# Redesigning a nanobody against a reductase's FAD-binding domain

The target is the FAD-binding PCMH-type domain of UDP-N-acetylenolpyruvoylglucosamine reductase from Anaeromyxobacter sp.

Target sequence: RVGGPADLLCRPADGDALSALLRAVRELGVPLSVLGGGANTLVADAGVRGVVLRLPQEFPGESTDGGTLVLSAGAPISRLPARAHAHGLVGMEFLGGIPGTLGGAAAMNAGTRLGEMKDVVTRLELATPDGTGFVPASALGYAYRTCRLPPGAVIARVEVRLHAG

Starting nanobody, numbered sequentially along the chain: DVQLQASGGGSVQAGGSLRLSCVASQNIFGGSLMGWYRQVPGSQRERVALINEKIPMYAGSVEGRFTISRDNAKNSIYLQMNNLKPEDSAVYYCRADYRRAYWGQGTQVTVSS

Predicted structure:
């Protein structure tokens, strides 16, 4: 089916809505793209329109516990050091100057000469049509500027381990 | 088979509102995508808004102005159209995707400047 010129837009507010979106995308059989990255989903060919997902900058269930911080994948990278500092934590300063979202950074193993995401990411919460769940970083096959996300997965939240300071 | 009856169209000035309704003749089981498409004569039908059991999706041209909703108890979906523009003038069709596509007959929306 040829739709109009615009993709369908969706702004899920929580993990249940995100999983419902992924079920809808599966039923439609169309590509899904995530603004800022952080997904391993269908890629649109020229002339095929799909669904565009914008994750919120803050997701329900963000937390801190000791040196561990769980944040929305939609969080802007530029604000991450300040958000960590608000909890008395340091360790994300290596991201200075990198644009985008936390989810995109986690998926691309973003970094500078001072560090990279694999140094701090401990788990990713992955969403699929069947629900969400955390996956340890050790299962993600991090390498230079990449990691292996399961087909169809979208990063919902990112868990990082940081240091007091 | 499933019959879809769309209604609620009409004429309105720019900036006005309309509410479209679509009633299915029988319960469409959960997981079905339902929604609204529109067509101007000489053009292809385009997606306006879709909804599954929980999450709505909108064309960028209507996001923020239109709201799709679903009432499973009444086998109905609705499209609340606010801040209407002349570009929204079209025949609006409801559709349900359940095993195959079912289309309503259409309802005309005309927005005058």
């Amino acid at each position: 089916r040829v739709g109009g010129p615009a993709d369908l837009l969706c702004r899920p507010a929580d993990g249940d809505a995100l999983s419902a979106l992924l079920r809808a995308v599966r039923e439609l059989g169309v590509p899904l793209s995530v603004l800022g990255g952080g997904a391993n989903t269908l890629v649109a060919d020229a002339g095929v329109r799909g669904v565009v997902l914008r994750l919120p900058q803050e997701f329900p269930g963000e937390s801190t516990d000791g040196g561990t911080l769980v944040l929305s994948a939609g969080a802007p990278i530029s604000r991450l050091p300040a958000r960590a500092h608000a909890h008395g934590l340091v360790g994300m300063e290596f991201l200075g100057g990198i644009p985008g979202t936390l989810g995109g950074a986690a998926a691309m193993n973003a970094g500078t000469r001072l560090g990279e995401m694999k140094d701090v990411v401990t788990r990713l919460e992955l969403a699929t049509p069947d629900g969400t769940g955390f996956v340890p970083a050790s299962a993600l096959g991090y390498a230079y500027r990449t990691c292996r996300l399961p087909p169809g997965a979208v990063i919902a939240r990112v868990e990082v381990r940081l240091h007091a300071g | 088979d499933v019959q879809l009856q769309a209604s609620g169209g009409g004429s309105v000035q720019a900036g006005g509102s309309l509410r479209l309704s679509c009633v299915a003749s029988q319960n469409i089981f959960g997981g079905s995508l339902m929604g609204w498409y529109r067509q101007v004569p000489g053009s292809q039908r385009e997606r306006v808004a879709l909804i599954n059991e929980k999450i709505p999706m909108y064309a960028g041209s209507v996001e923020g102005r239109f709201t799709i909703s679903r009432d499973n108890a009444k086998n109905s979906i609705y499209l609340q159209m606010n801040n209407l523009k002349p570009e929204d003038s079209a025949v609006y069709y409801c559709r349900a995707d359940y095993r195959r596509a079912y289309w309503g007959q259409g309802t005309q929306v005309t927005v005058s400047s």

Every structure and effect on binding here is a computed prediction, plausible perhaps, but never measured.

## Step 1: S32E and L33T

Assessed with S32E and L33T, the binder is predicted to fall far short of its parent, the starting design. Both changes sit in CDR1. In the parent, S32 only grazes the target's E27, while L33 rests against A24, E27 and L28 on a target helix.

The variant cannot be placed on the target with confidence, so any explanation is an inference. Threonine offers less hydrophobic surface than leucine, and the new glutamate may repel the target's E27. Neither change is kept.

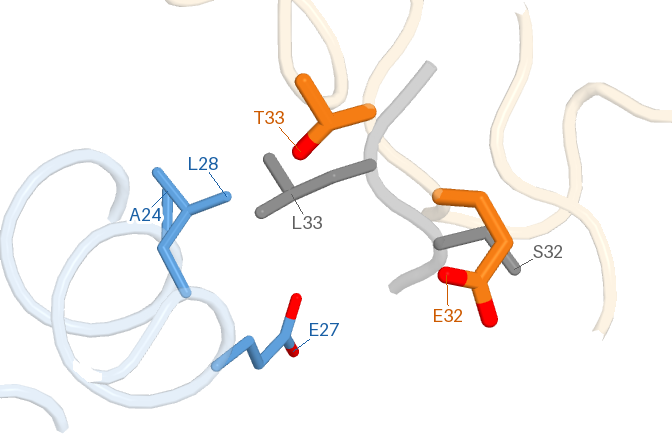
S32E and L33T beside target residues A24, E27 and L28, with old side chains in gray, new ones in orange and the target's residues in blue. Only one of the repeated predictions is pictured each time, with dashes for its possible hydrogen bonds; the discussion ignores those that don't recur across predictions.

## Step 2: G31E and Y58G

Here's what G31E and Y58G do to this binder: they sharply lower its predicted affinity. In the parent, G31 of CDR1 brushes the target's E27, and Y58 of CDR2 forms a backbone-to-backbone hydrogen bond with L9 on a target strand.

No reliable binding geometry emerges for the variant. Glycine can still make a backbone bond, but its flexibility may loosen the segment that presents it. The glutamate again puts negative charge near the target's E27. Either could be responsible, and the parent stays.

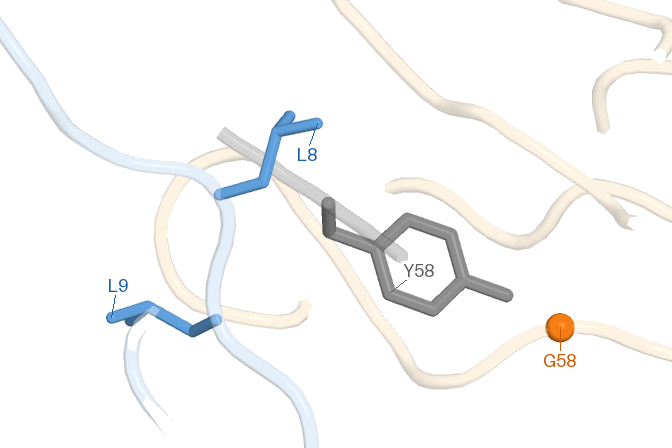
Y58G near target residues L8 and L9, with the variant laid onto the parent's pose.

## Step 3: L50I and N52K

Incorporating L50I and N52K, both in CDR2, is expected to leave affinity about the same. The binder's N52 hydrogen-bonds to the backbone of the target's A20 and lies against A24. Lysine gives up that bond, keeps the A24 contact and reaches the target's E27 to form a salt bridge.

Isoleucine at binder position 50 holds on to the target's L8 but loses L28. The whole binder also shifts: its E53 loses a salt bridge to the target's R23, and its I55 and M57 part from the target's C10 and A24, respectively. Gains and losses may simply cancel, and the pair is not adopted.

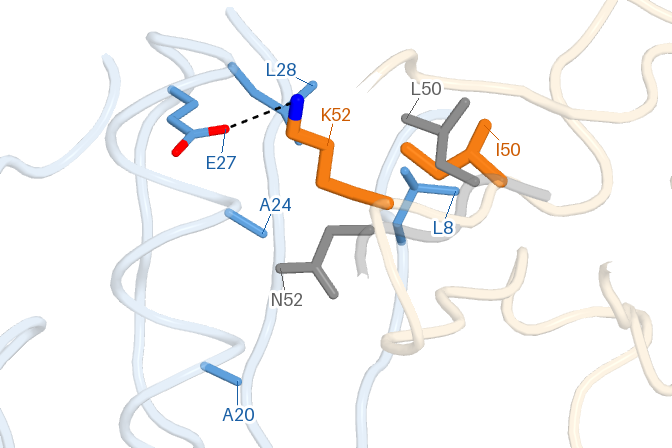
L50I and N52K with target residues L8, A20, A24, E27 and L28.

## Step 4: N52K and P56G

Against the target, N52K with P56G makes for a better binder in the prediction. The lysine again trades the hydrogen bond to the target's A20 for a salt bridge with E27. This time the binder retains L50, and its E53 still pairs with the target's R23, so two charges on the helix each have a partner.

Position 56 in CDR2 makes little contact either way: proline skims the target's C10, and glycine skims L9 and C10. Glycine may help the loop settle, though its share of the gain cannot be separated from the lysine's. This design becomes the parent.

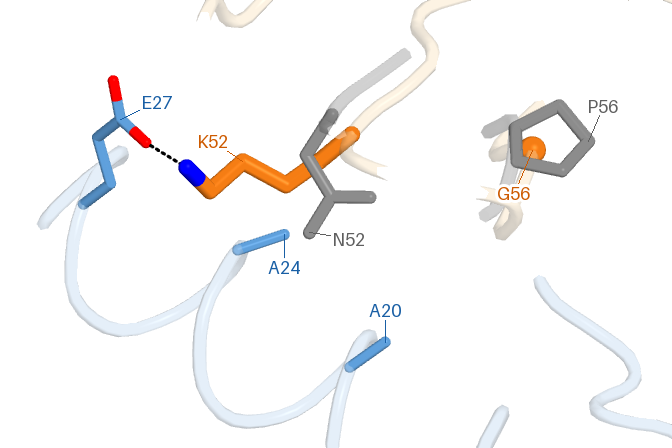
N52K and P56G with target residues A20, A24 and E27.

## Step 5: E53H and G56P

The likely effect of E53H and G56P is that predicted binding gets much weaker. The parent's E53 sits against the target's A20 and pairs with R23. Histidine, being mostly neutral, is a poor substitute in that salt bridge.

Restoring proline also stiffens CDR2, although earlier designs dock with it in place. The variant has no dependable placement, so its contacts cannot settle the cause. Both changes are dropped.

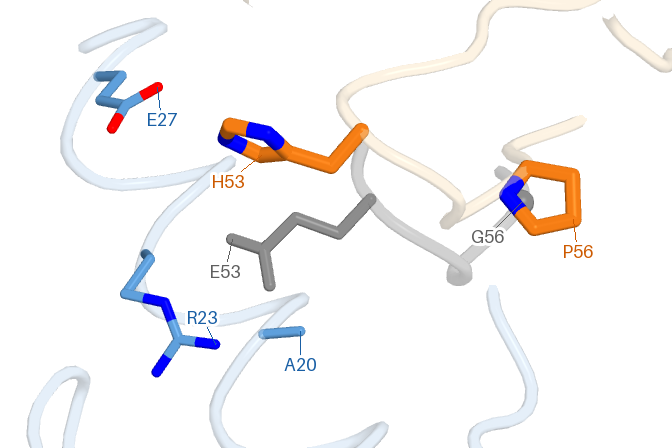
E53H and G56P with target residues A20, R23 and E27.

## Step 6: E53H and I55V

Assessed with E53H and I55V, the binder is predicted to underperform the parent. Histidine loses the glutamate's contacts with the target's A20 and R23 and only just reaches E27. The binder's I55 lies against the target's C10, P12, A20 and L21, whereas the smaller valine keeps A20 and L21.

Elsewhere, the binder's L50 comes away from the target's L28, and its M57 from the target's A24. Losing a salt bridge with little in return is a plausible cause, but the valine's role is unresolved. The parent stays.

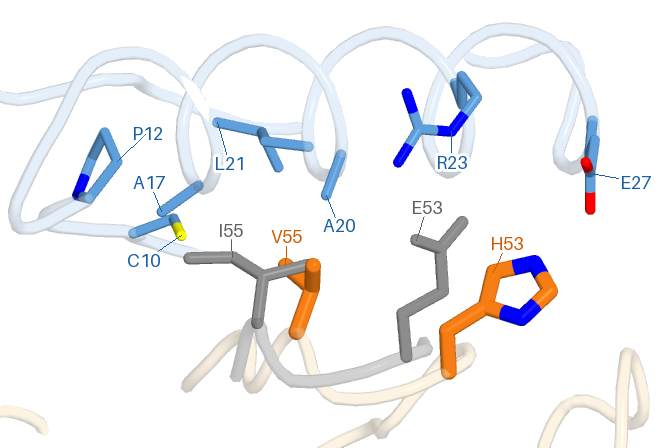
E53H and I55V among target residues C10, P12, A20, L21, R23 and E27.

## Step 7: M57W and A59K

Here's what M57W and A59K do in CDR2: they cut predicted affinity steeply. The parent's M57 nestles among the target's L8, C10, L21 and A24, a hydrophobic patch between strand and helix. Its A59 lightly touches the target's D7 and L8.

The variant finds no convincing fit. A rigid tryptophan may be too large for a space that suits flexible methionine, and lysine may crowd the strand despite the acidic D7 nearby on the target. Neither change carries forward.

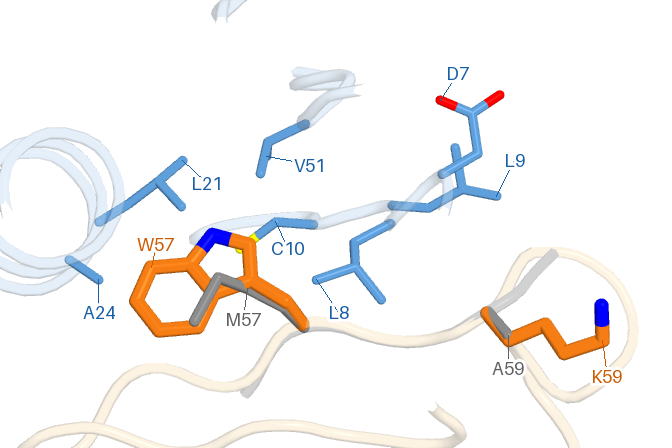
M57W and A59K laid onto the parent's pose, near target residues D7, L8, C10, L21, A24 and V51.

## Step 8: G31Y and L50F

Incorporating G31Y and L50F is expected to reduce affinity greatly. The parent's L50 spans the target's L8 and L28, while its G31 sits at the fringe by the target's E27.

Both changes add an aromatic ring, and the resulting complex is too uncertain to read. Phenylalanine may not fit between the target's leucines, or CDR1 may need the backbone freedom of glycine. The parent is retained.

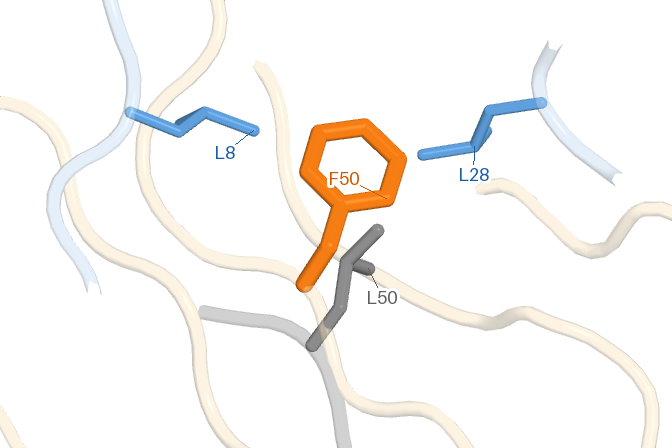
L50F with target residues L8 and L28.

## Step 9: E53Y and I55V

Against the target, E53Y with I55V makes for a binder predicted to match the parent, more or less. Tyrosine leaves the target's A20 and R23, lying instead against A24 and E27 and hydrogen-bonding to E27. Valine again keeps the target's A20 and L21 while losing C10 and P12.

The binder's L50 and M57 lose the same contacts as in step 6, but its framework residue R47 gains a hydrogen bond to the backbone of the target's A6. The two variants differ only at position 53, so tyrosine appears to serve better than histidine, perhaps because new bonds offset the missing salt bridge. The parent stays.

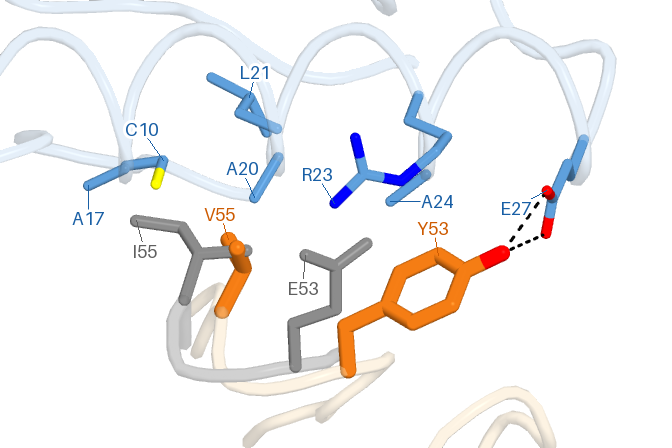
E53Y and I55V among target residues C10, A20, L21, R23, A24 and E27.

## Step 10: I55V and M57F

The likely effect of I55V and M57F is weaker binding in the model. Valine exchanges the target's C10 and P12 for A17, keeping A20 and L21. Phenylalanine retains all of methionine's partners and adds the target's V51.

These contacts do not explain the decline. The ring may fit less comfortably than a flexible chain, even while touching more of the target. The pair is set aside.

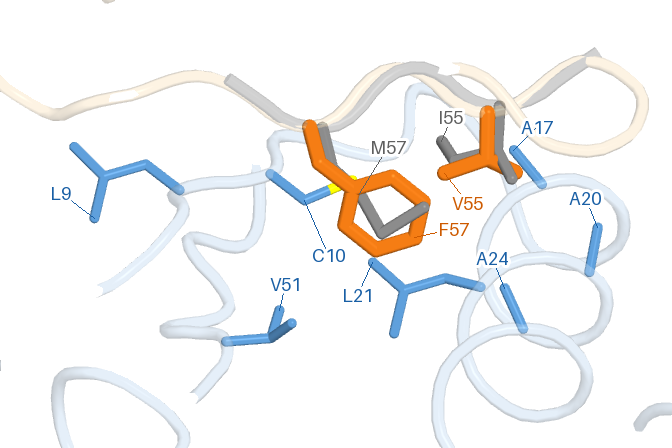
I55V and M57F among target residues C10, A17, A20, L21, A24 and V51.

## Step 11: Y58L and A59S

Assessed with Y58L and A59S, the binder is predicted to do far worse than the parent. This stretch of CDR2 normally runs along the target's strand, bonding to the backbone of L9 and brushing D7 and L8.

The variant yields no trustworthy pose. Leucine may support this stretch less well than tyrosine, or serine's hydroxyl may be awkward beside the target's L8. Both changes are discarded.

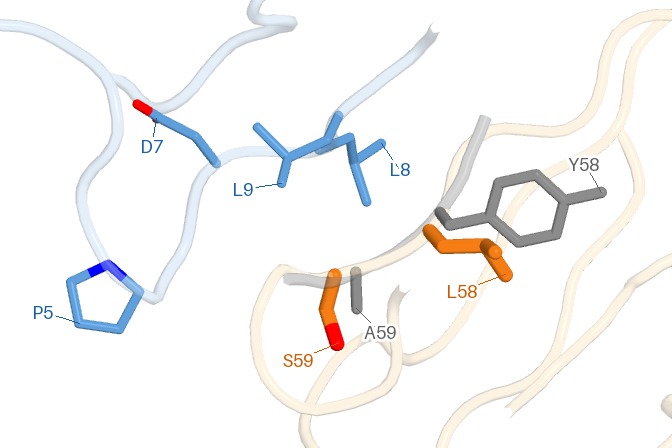
Y58L and A59S beside target residues P5, D7, L8 and L9.

## Step 12: G56W and Y58A

Here's what G56W and Y58A do to this binder: they lower its computed affinity. Tryptophan finds no lasting contact, where glycine at least skims the target's L9 and C10. Alanine preserves the backbone bond to the target's L9, showing that this bond can form without tyrosine.

The binder's M57 gains the target's V51, but its E53 loses the salt bridge to the target's R23, and its I55 leaves the target's C10 and P12. This suggests a disturbance spreading along CDR2. The parent stays.

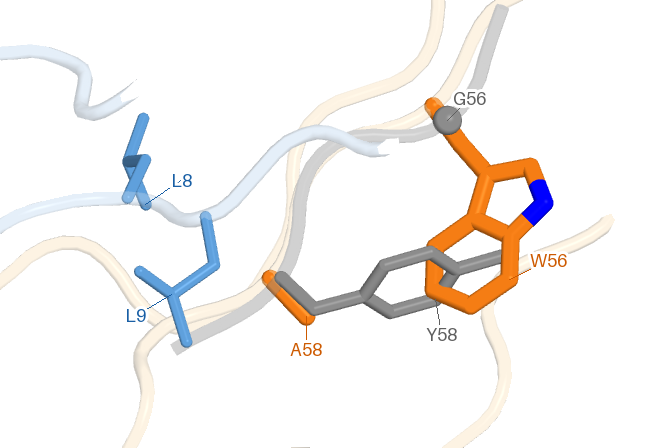
G56W and Y58A beside target residues L8 and L9.

## Step 13: I55F and Y58W

Incorporating I55F and Y58W is expected to reduce affinity. Phenylalanine gives up the target's C10 and P12 and sits on A20, L21 and A24 of the helix. Tryptophan keeps the backbone bond and adds packing against the target's L9 and R11.

Their neighbors adjust: the binder's M57 swaps the target's A24 for V51, while its K52 and E63 lose packing against the target's E27 and L9, respectively. The larger rings may win their contacts at the expense of existing ones. Neither is kept.

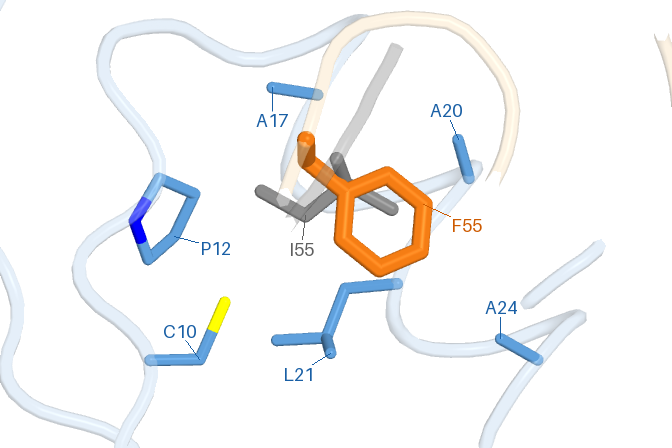
I55F among target residues C10, P12, A17, A20, L21 and A24.

## Step 14: I28L and I55V

Against the target, I28L with I55V makes for a far better binder in the prediction. Valine leaves the target's C10 and P12 and settles on A17, A20 and L21, all on the helix. Binder position 28, in CDR1, has no consistent target contact as either isoleucine or leucine.

The contacts alone do not account for so large a gain, and I55V brings no improvement with its partners in steps 6, 9 and 10. Those partners may mask a benefit, or the new leucine may help indirectly by shaping CDR1. Both changes pass into the new parent.

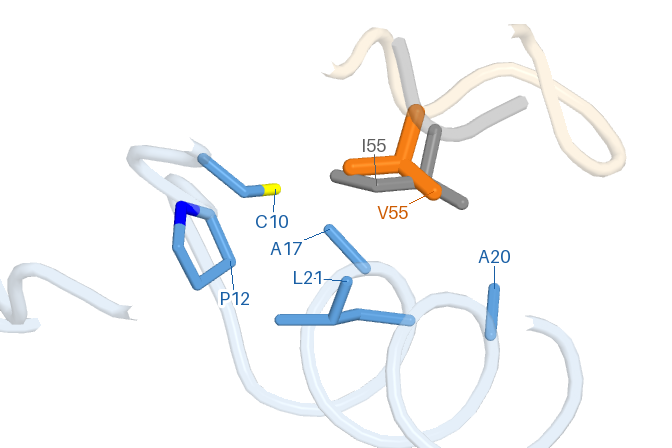
I55V among target residues C10, P12, A17, A20 and L21.

## Step 15: V55I and A59S

The likely effect of V55I and A59S is that modelled binding gets much weaker. Isoleucine regains the target's C10 and P12 and loses A17. Serine, like alanine, makes only glancing contact with the target's D7 and L8, now also grazing P5.

The binder's L28 is still present, so it cannot secure the gain regardless of other changes. The result fits a preference for valine, but A59S also appears in the poor outcome of step 11 and could be the cause. The parent stays.

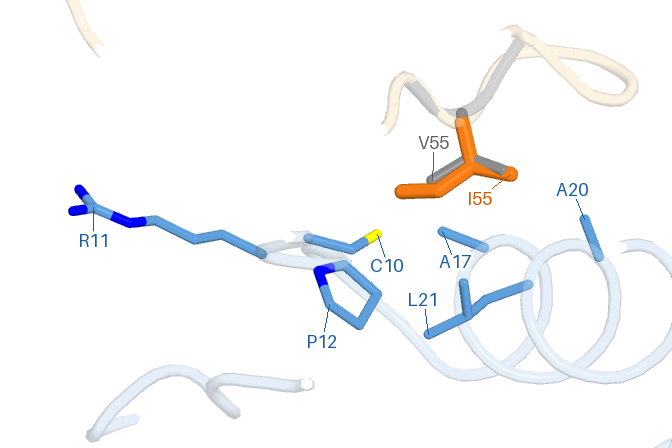
V55I among target residues C10, R11, P12, A17, A20 and L21.

## The final design: I28L, N52K, I55V and P56G

The best design overall comes from step 14. It is predicted to bind far better than the starting nanobody, with moderate confidence in the modelled interface.

Final sequence: DVQLQASGGGSVQAGGSLRLSCVASQNLFGGSLMGWYRQVPGSQRERVALIKEKVGMYAGSVEGRFTISRDNAKNSIYLQMNNLKPEDSAVYYCRADYRRAYWGQGTQVTVSS

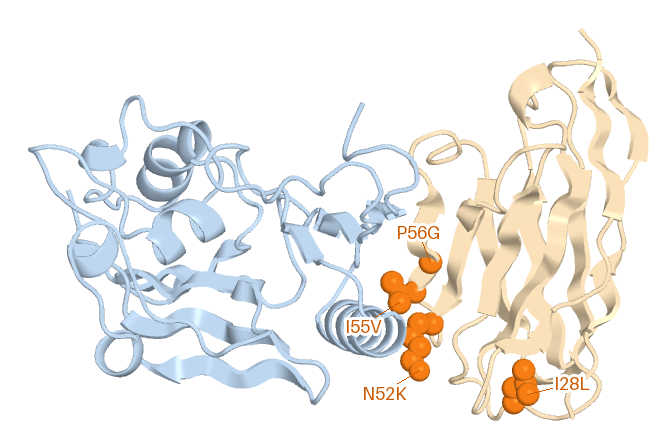
The final complex, with the target in pale blue, the binder in pale orange and the side chains of I28L, N52K, I55V and P56G as orange spheres.

## What this target wants from a binder

The predictions favor an interface carried by CDR2, with modestly sized hydrophobic side chains at its center. The binder's M57 fills the patch formed by the target's L8, C10, L21 and A24. Its V55 meets the target's A17, A20 and L21, and its L50 spans the target's L8 and L28, which also touch the binder's R47 and L33, respectively.

Around this center, the favored design matches charges: binder K52 with target E27, binder E53 with target R23, and binder E63 with target R11. Tyrosine looks tolerable at binder position 53, and histidine less so. The binder's Y58 holds the target's L9 through its backbone, with small residues nearby at 56 and 59, while leucine at binder position 28 may help from outside the interface.

Because the changes come in pairs, the warnings about single positions are tentative. The predictions argue against aromatic bulk at binder positions 50, 55, 56 and 57, acidic CDR1 residues near the target's E27, and replacing the binder's G31, L33, Y58 or A59. They favor a compact hydrophobic fit that leaves the surrounding salt bridges and backbone bond intact.